Nanobody mutations against a bacterial methylated-DNA-[protein]-cysteine S-methyltransferase

A loop tryptophan, set among helices and near a run of acidic residues, marked the binding site on this target, the DNA binding domain-containing protein of a bacterial methylated-DNA-[protein]-cysteine S-methyltransferase. The binder was a nanobody. All structures, and all gains, losses and neutral effects, were computed rather than measured.

Target sequence: MQPFTRAVIEQIKSIPPGKVMTYGGVAAAAGSPRAARQVVRILHSMSAKYELPWHRVVNAKGEIALHDDESRFLQQSLLEDEGVEIGIGGRIDLAVYGI

Starting nanobody: QVQLVESGGGPVEAGGSLRLSCAASGRIFSEGNVAWFRQAPGKEREFLSVLGWTGRIKSIADSVKGRFTMSRDPAKITVYLQMNGLKPEDTAVYYCAAFIPPISVNYEDESEYPDWGQGTQVTVSS

In silico complex, binder last:
Amino acid sequence: MQPFTRAVIEQIKSIPPGKVMTYGGVAAAAGSPRAARQVVRILHSMSAKYELPWHRVVNAKGEIALHDDESRFLQQSLLEDEGVEIGIGGRIDLAVYGI
Amino acid sequence: QVQLVESGGGPVEAGGSLRLSCAASGRIFSEGNVAWFRQAPGKEREFLSVLGWTGRIKSIADSVKGRFTMSRDPAKITVYLQMNGLKPEDTAVYYCAAFIPPISVNYEDESEYPDWGQGTQVTVSS
């Protein structure tokens, strides 16, 4: 496993319930601030295997940016179950919920 | 731990039917998209169909449309491929494969599926 991939996995595992990080924030914390697209690929390939809280990662605007409607509703439901308030348009207040 | 286990393959006469099962563990069943692929001897792996976690069929290959369908049974934590009107050219190893959110993918592209079963052989005699 490449060091960046391990760092991303560890960073995502550390996000507590009721909090979120951005894709770019995860990339920066893992040592490569411009690698947000790679974080997306790691989440895709590794989330099931490593039981990652993929639902706690959002875009830079605090939005649930999944293309697929079923996936968007699932992420919203999982976050709401953790006490995260989701506003109109799927926007999350990163000042309150972001780390 | 992700685990996908196919079963239900075997010999069948042309015109017959089989139902394949994919026992999907953990988050795959509750959050995942589960697809069936097949690989005939000497051929590339071929996409057949994909089912979302809600039970919606999200795509099906033209080559099997009208003959194959997918479903799920929450009580058995299992995804099915129902194959009807089987032909000798349907002879292949059949694989279930899966991914969970967070990204959209080309459902027909096998490289987008990180999780695979071991496969089950289907043999259609004429």

Residues are numbered sequentially along each chain, without an antibody numbering scheme. Initially, the nanobody's CDR1 reached that tryptophan, Trp54, and CDR2 faced the target's Asp68, Glu70 and Leu74. CDR3 lay along the target helix spanning Val40 to Ala48. Each trial changed one nanobody residue in the best design so far.

1. Glycine in place of Lys58, in CDR2, was predicted to impair binding severely. The lysine had formed salt bridges with the target's Asp68 and Glu70, and the variant could not be docked with confidence. Removing the positive charge probably cost CDR2 an anchor.

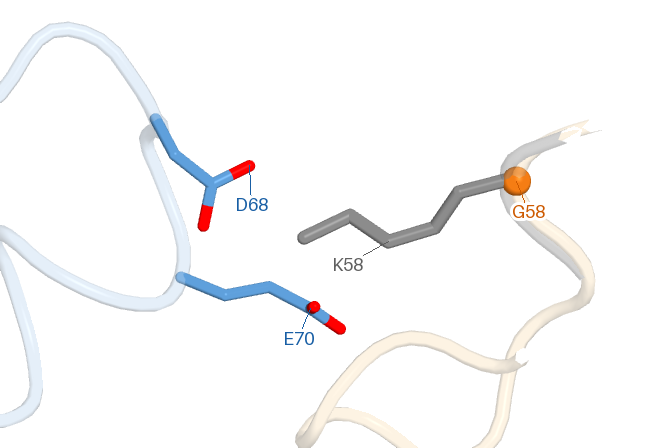
Glycine in place of Lys58, laid onto the earlier pose near target Asp68 and Glu70, with the old side chain gray, the new orange and target residues blue. These views use one predicted model apiece and draw its polar contacts as dashes; the text goes by what most predictions agree on, which may be fewer bonds.

2. Phenylalanine in place of Glu31, in CDR1, was predicted to be strongly deleterious. The glutamate had hydrogen-bonded to the target's Trp54 and rested against Leu74. No reliable pose emerged, perhaps because a phenyl ring adds bulk and cannot replace that bond.

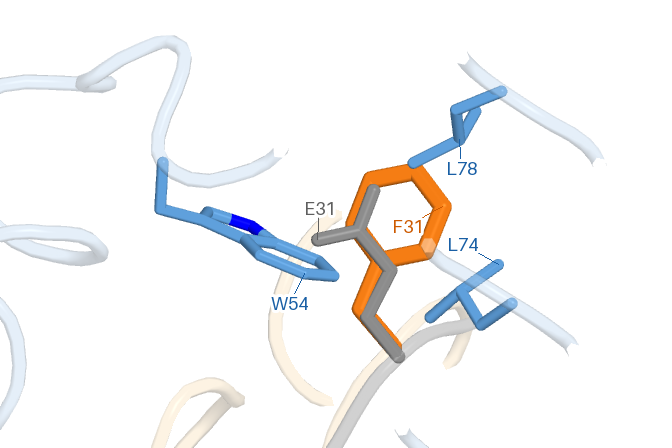
Phenylalanine in place of Glu31, with target Trp54, Leu74 and Leu78.

3. With threonine in place of Ile100, in CDR3, predicted binding was greatly reduced. Isoleucine had lain against the target's Ser47 and Ala48, whereas the variant's placement was uncertain. A smaller, more polar side chain presumably covered this surface poorly.

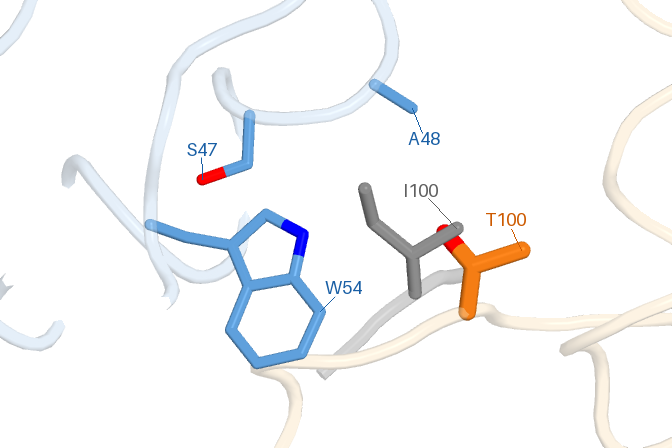
Threonine in place of Ile100, with target Ser47, Ala48 and Trp54.

4. Serine in place of Thr54, in CDR2, was predicted to improve binding. Serine kept threonine's hydrogen bond and packing with the target's Glu70 and added a backbone hydrogen bond to it. The nanobody's Trp53 gained contact with target Phe73, while its Pro102 left target Leu66. Losing the methyl group may have let the loop settle closer. The mutation was carried forward.

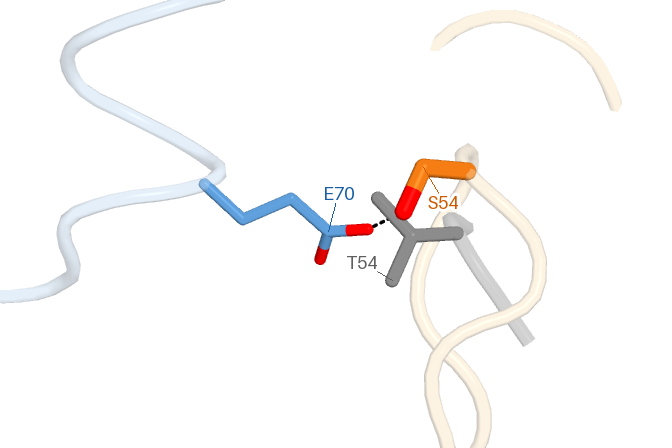
Serine in place of the nanobody's Thr54, with target Glu70.

5. Alanine in place of Gly55, in CDR2, was predicted to be neutral. Both residues only grazed the target's Glu70, so the added methyl apparently had little to act on. Glycine was retained.

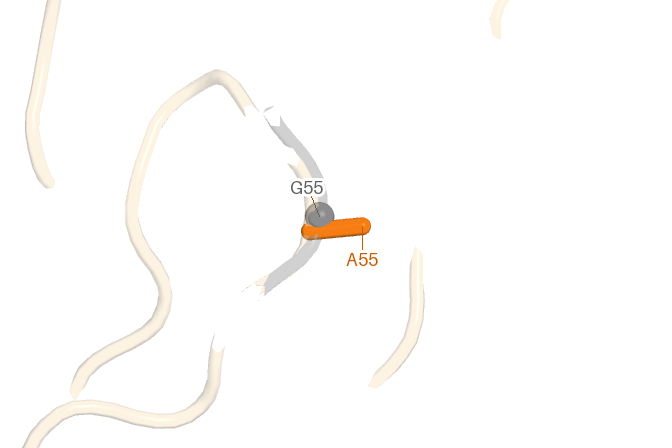
Alanine in place of Gly55, with no target residue close enough to draw.

6. Valine in place of Arg27, in CDR1, left predicted binding essentially unchanged. Arginine had packed against the target's Glu51 and hydrogen-bonded to the backbone of Glu51 and Leu52, while valine merely brushed Ala48 and Glu51. Those bonds evidently contributed little on balance, though arginine stayed.

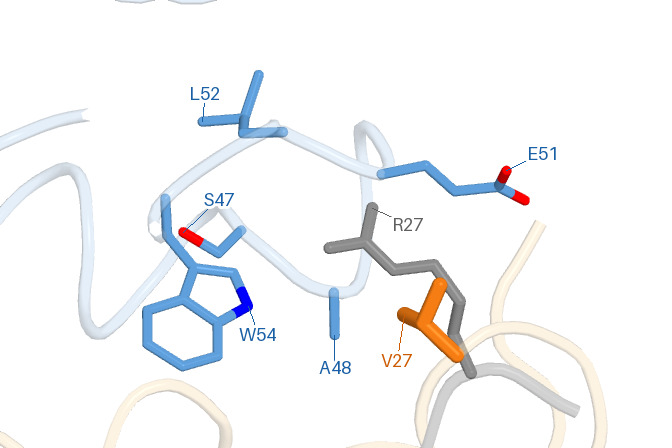
Valine in place of Arg27, with target Ser47, Ala48, Glu51, Leu52 and Trp54.

7. Proline in place of Gly52, in CDR2, was predicted to destabilize the complex greatly. Proline packed against the target's Glu70, which glycine had hardly reached. However, the nanobody's Trp53 and Ser54 both lost their packing there, and Ser54 lost its backbone hydrogen bond. The rigid ring probably distorted the loop.

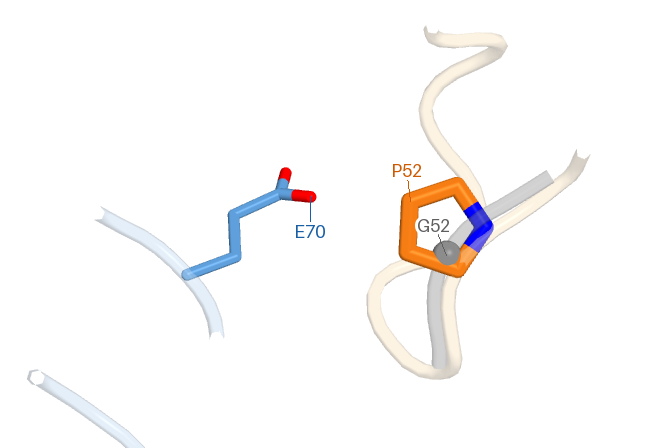
Proline in place of Gly52, with target Glu70.

8. Glutamine in place of Ile100 was predicted to impair binding severely. Like isoleucine in the best design so far, it contacted the target's Ala48 and Trp54, and it added a hydrogen bond to the Ala48 backbone. Meanwhile, the nanobody's Trp53 lost its bond to the target's Glu70 backbone. Together with the threonine result, this suggested a preference for a nonpolar side chain.

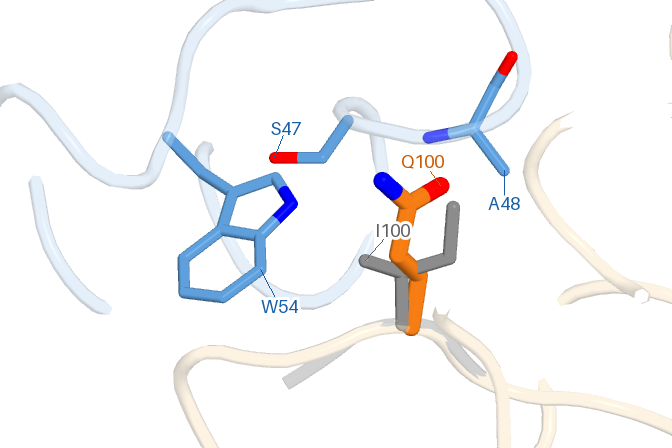
Glutamine in place of Ile100, with target Ser47, Ala48 and Trp54.

9. Histidine in place of the nanobody's Ser54 was predicted to be highly deleterious. Serine had held the target's Glu70 through both side chain and backbone, but the variant yielded no trustworthy pose. The imidazole was probably too large for so close an approach.

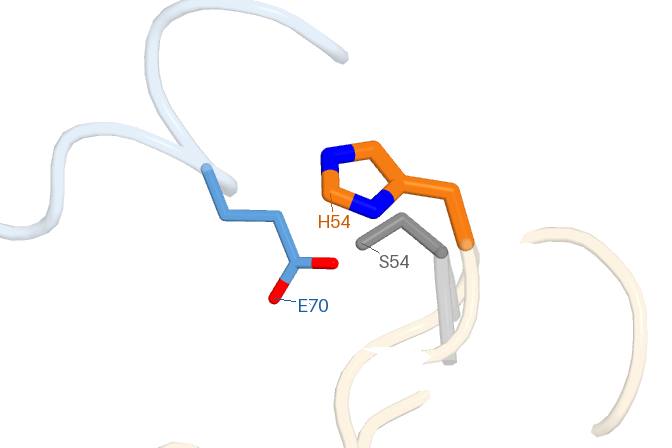
Histidine in place of Ser54, with target Glu70.

10. With leucine in place of Lys58, predicted binding fell sharply. Leucine still touched the target's Glu70 but could form neither salt bridge. The nanobody's Arg56 also lost its salt bridge to target Asp69, and its Trp53 and Ser54 lost packing. Hydrocarbon alone seemed unable to serve this acidic patch.

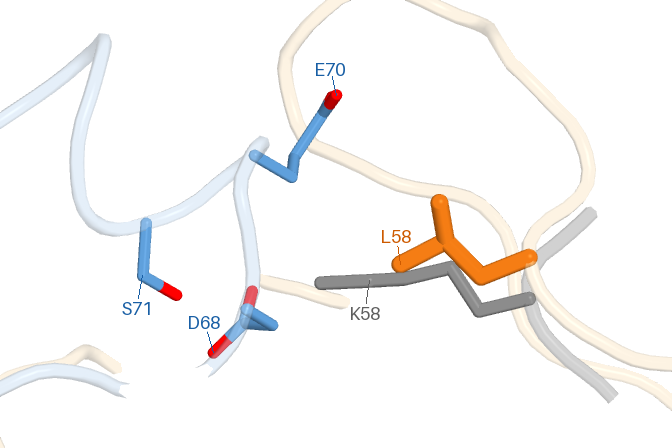
Leucine in place of Lys58, with target Asp68, Glu70 and Ser71.

11. Arginine in place of Lys58 was predicted to impair binding. It preserved the salt bridges to the target's Asp68 and Glu70 and added one to Asp69, but the nanobody's Ser54 lost its backbone bond to Glu70. The broader guanidinium group may have supplied the charge at the expense of the loop's fit.

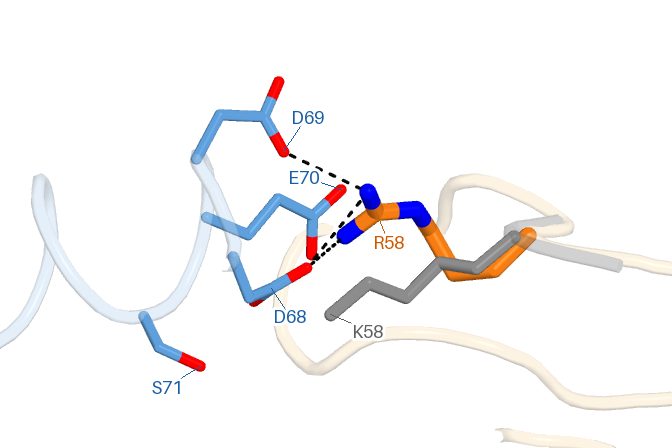
Arginine in place of Lys58, with target Asp68, Asp69, Glu70 and Ser71.

12. Glutamate in place of Ser104, in CDR3, was predicted to stabilize the complex. Serine had scarcely reached the target's His44. Glutamate packed along Leu66, His67 and Asp68 and hydrogen-bonded to the backbone of the latter two. The nanobody's Ile103 gained packing against target Arg41, while its Tyr107 lost a bond to target Asp68. A carboxylate accepts hydrogen bonds from backbone amides well, which may explain its success beside an acidic patch. This mutation joined Ser54 in the best design so far.

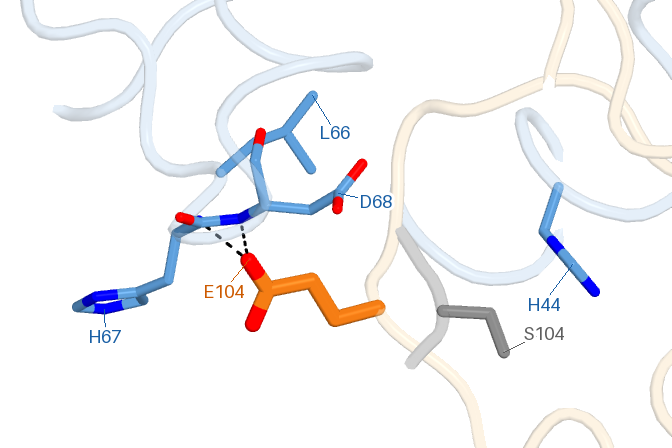
Glutamate in place of Ser104, with target His44, Leu66, His67 and Asp68.

13. Arginine in place of Lys58, now alongside Glu104, was predicted to be deleterious. It kept the salt bridge to the target's Asp68 but not to Glu70. The nanobody's Arg56 lost target Asp69, and contacts shifted around its Trp53, Pro101 and Pro102. In both backgrounds, lysine's shape appeared to matter as well as its charge.

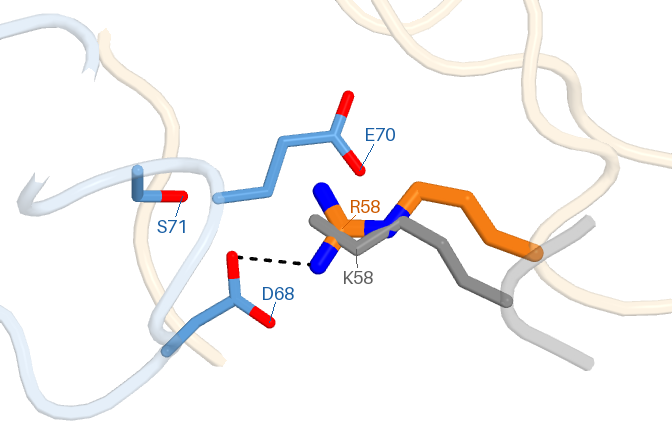
Arginine in place of Lys58, with target Asp68, Glu70 and Ser71.

14. With asparagine in place of the nanobody's Ser54, predicted binding was reduced. Asparagine hydrogen-bonded to the target's Glu70 but lacked serine's packing and backbone bond. Among other shifts, the nanobody's Arg56 switched its salt bridge from target Asp69 to Glu70. The longer side chain may have held the loop farther out.

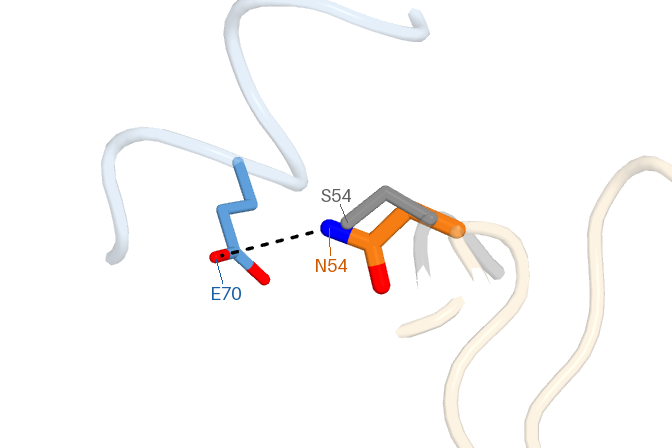
Asparagine in place of Ser54, with target Glu70.

15. Histidine in place of Glu104 was predicted to destabilize the complex. Of glutamate's partners on the target, only His67 remained in contact, and the backbone hydrogen bonds disappeared. The ring apparently could not reproduce the carboxylate's reach and geometry.

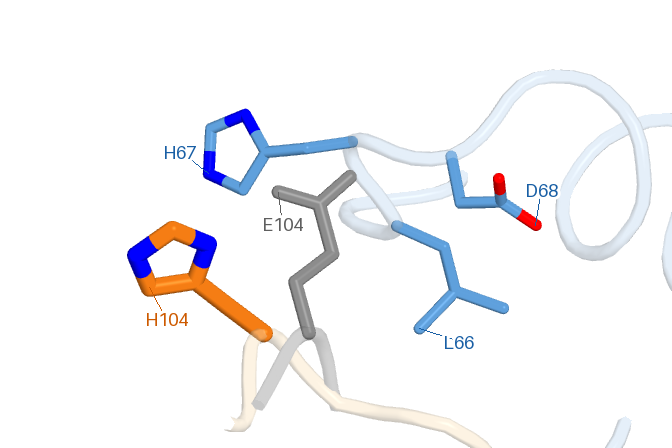
Histidine in place of Glu104, with target Leu66, His67 and Asp68.

16. Tyrosine in place of Glu104 was predicted to impair binding. It too leaned only on the target's His67, without glutamate's backbone bonds. Aromatic bulk seemed a poor substitute for those polar interactions.

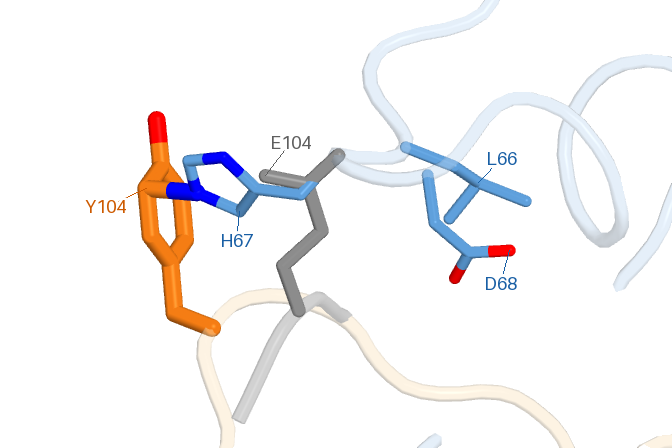
Tyrosine in place of Glu104, with target Leu66, His67 and Asp68.

17. Glycine in place of the nanobody's Ser54 reduced predicted binding. The hydrogen bonds to the target's Glu70 vanished, leaving a glancing contact, and the nanobody's Arg56 lost its salt bridge to target Asp69. Small size was therefore not enough, and serine's hydroxyl probably mattered too.

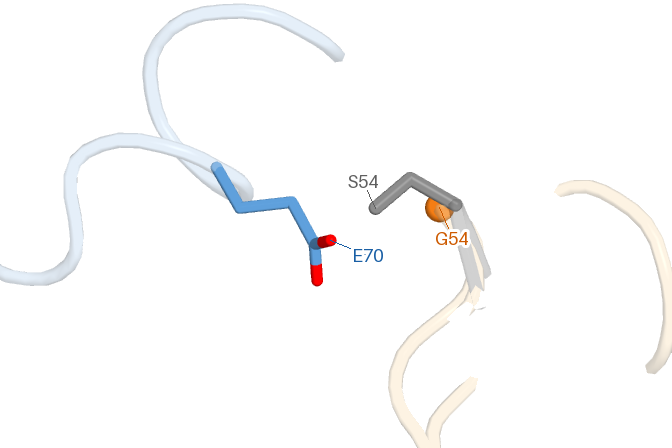
Glycine in place of Ser54, with target Glu70.

18. Phenylalanine in place of Ser30, in CDR1, was predicted to be neutral. Neither residue did more than skim the target's Leu74, so the ring apparently found no pocket. Some CDR3 contacts were exchanged without net benefit, and serine was kept.

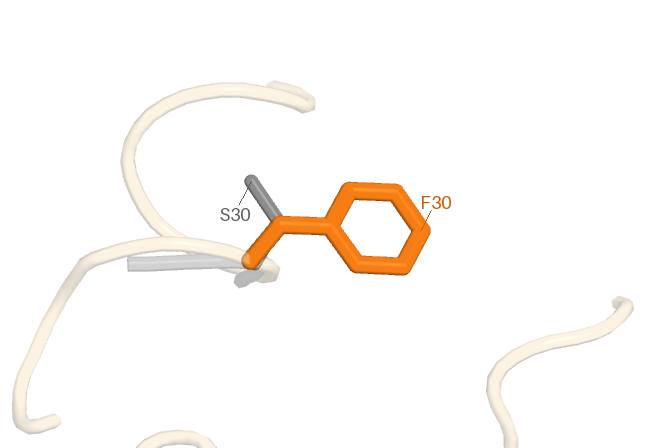
Phenylalanine in place of Ser30, with no target residue close enough to draw.

The best design overall carried serine in place of Thr54 and glutamate in place of Ser104. Its predicted binding was greatly improved over the start, although the modelled interface was only moderately confident.

Final nanobody: QVQLVESGGGPVEAGGSLRLSCAASGRIFSEGNVAWFRQAPGKEREFLSVLGWSGRIKSIADSVKGRFTMSRDPAKITVYLQMNGLKPEDTAVYYCAAFIPPIEVNYEDESEYPDWGQGTQVTVSS

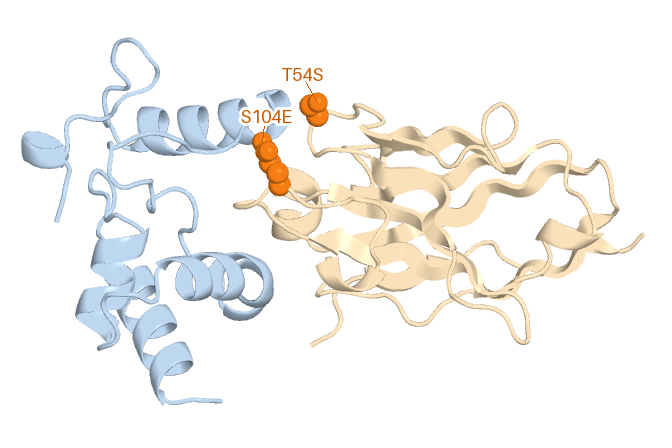
The final complex, with the target pale blue, the nanobody pale orange and the side chains that differ from the start as orange spheres.

The predictions favored a precise polar fit around the target's His67 to Glu70. On the nanobody, that meant lysine at 58 for the acidic side chains, a small hydroxyl-bearing serine at 54, and glutamate at 104 to bind the target backbone. Near the target's Trp54, they favored keeping the nanobody's hydrogen-bonding Glu31 and nonpolar Ile100. The nanobody's Trp53, Phe99, Pro101, Pro102 and Ile103 supplied packing, and its Arg56 and Glu112 salt bridges, but none of these was varied. Positions 27, 30 and 55 tolerated the substitutions tried.

The predictions argued against proline at 52, uncharged residues or arginine at 58, polar replacements at 100, glycine or larger side chains at 54, and aromatic rings at 31 or 104. A new contact was not favored when it came at the cost of CDR2's hold on the target's Glu70.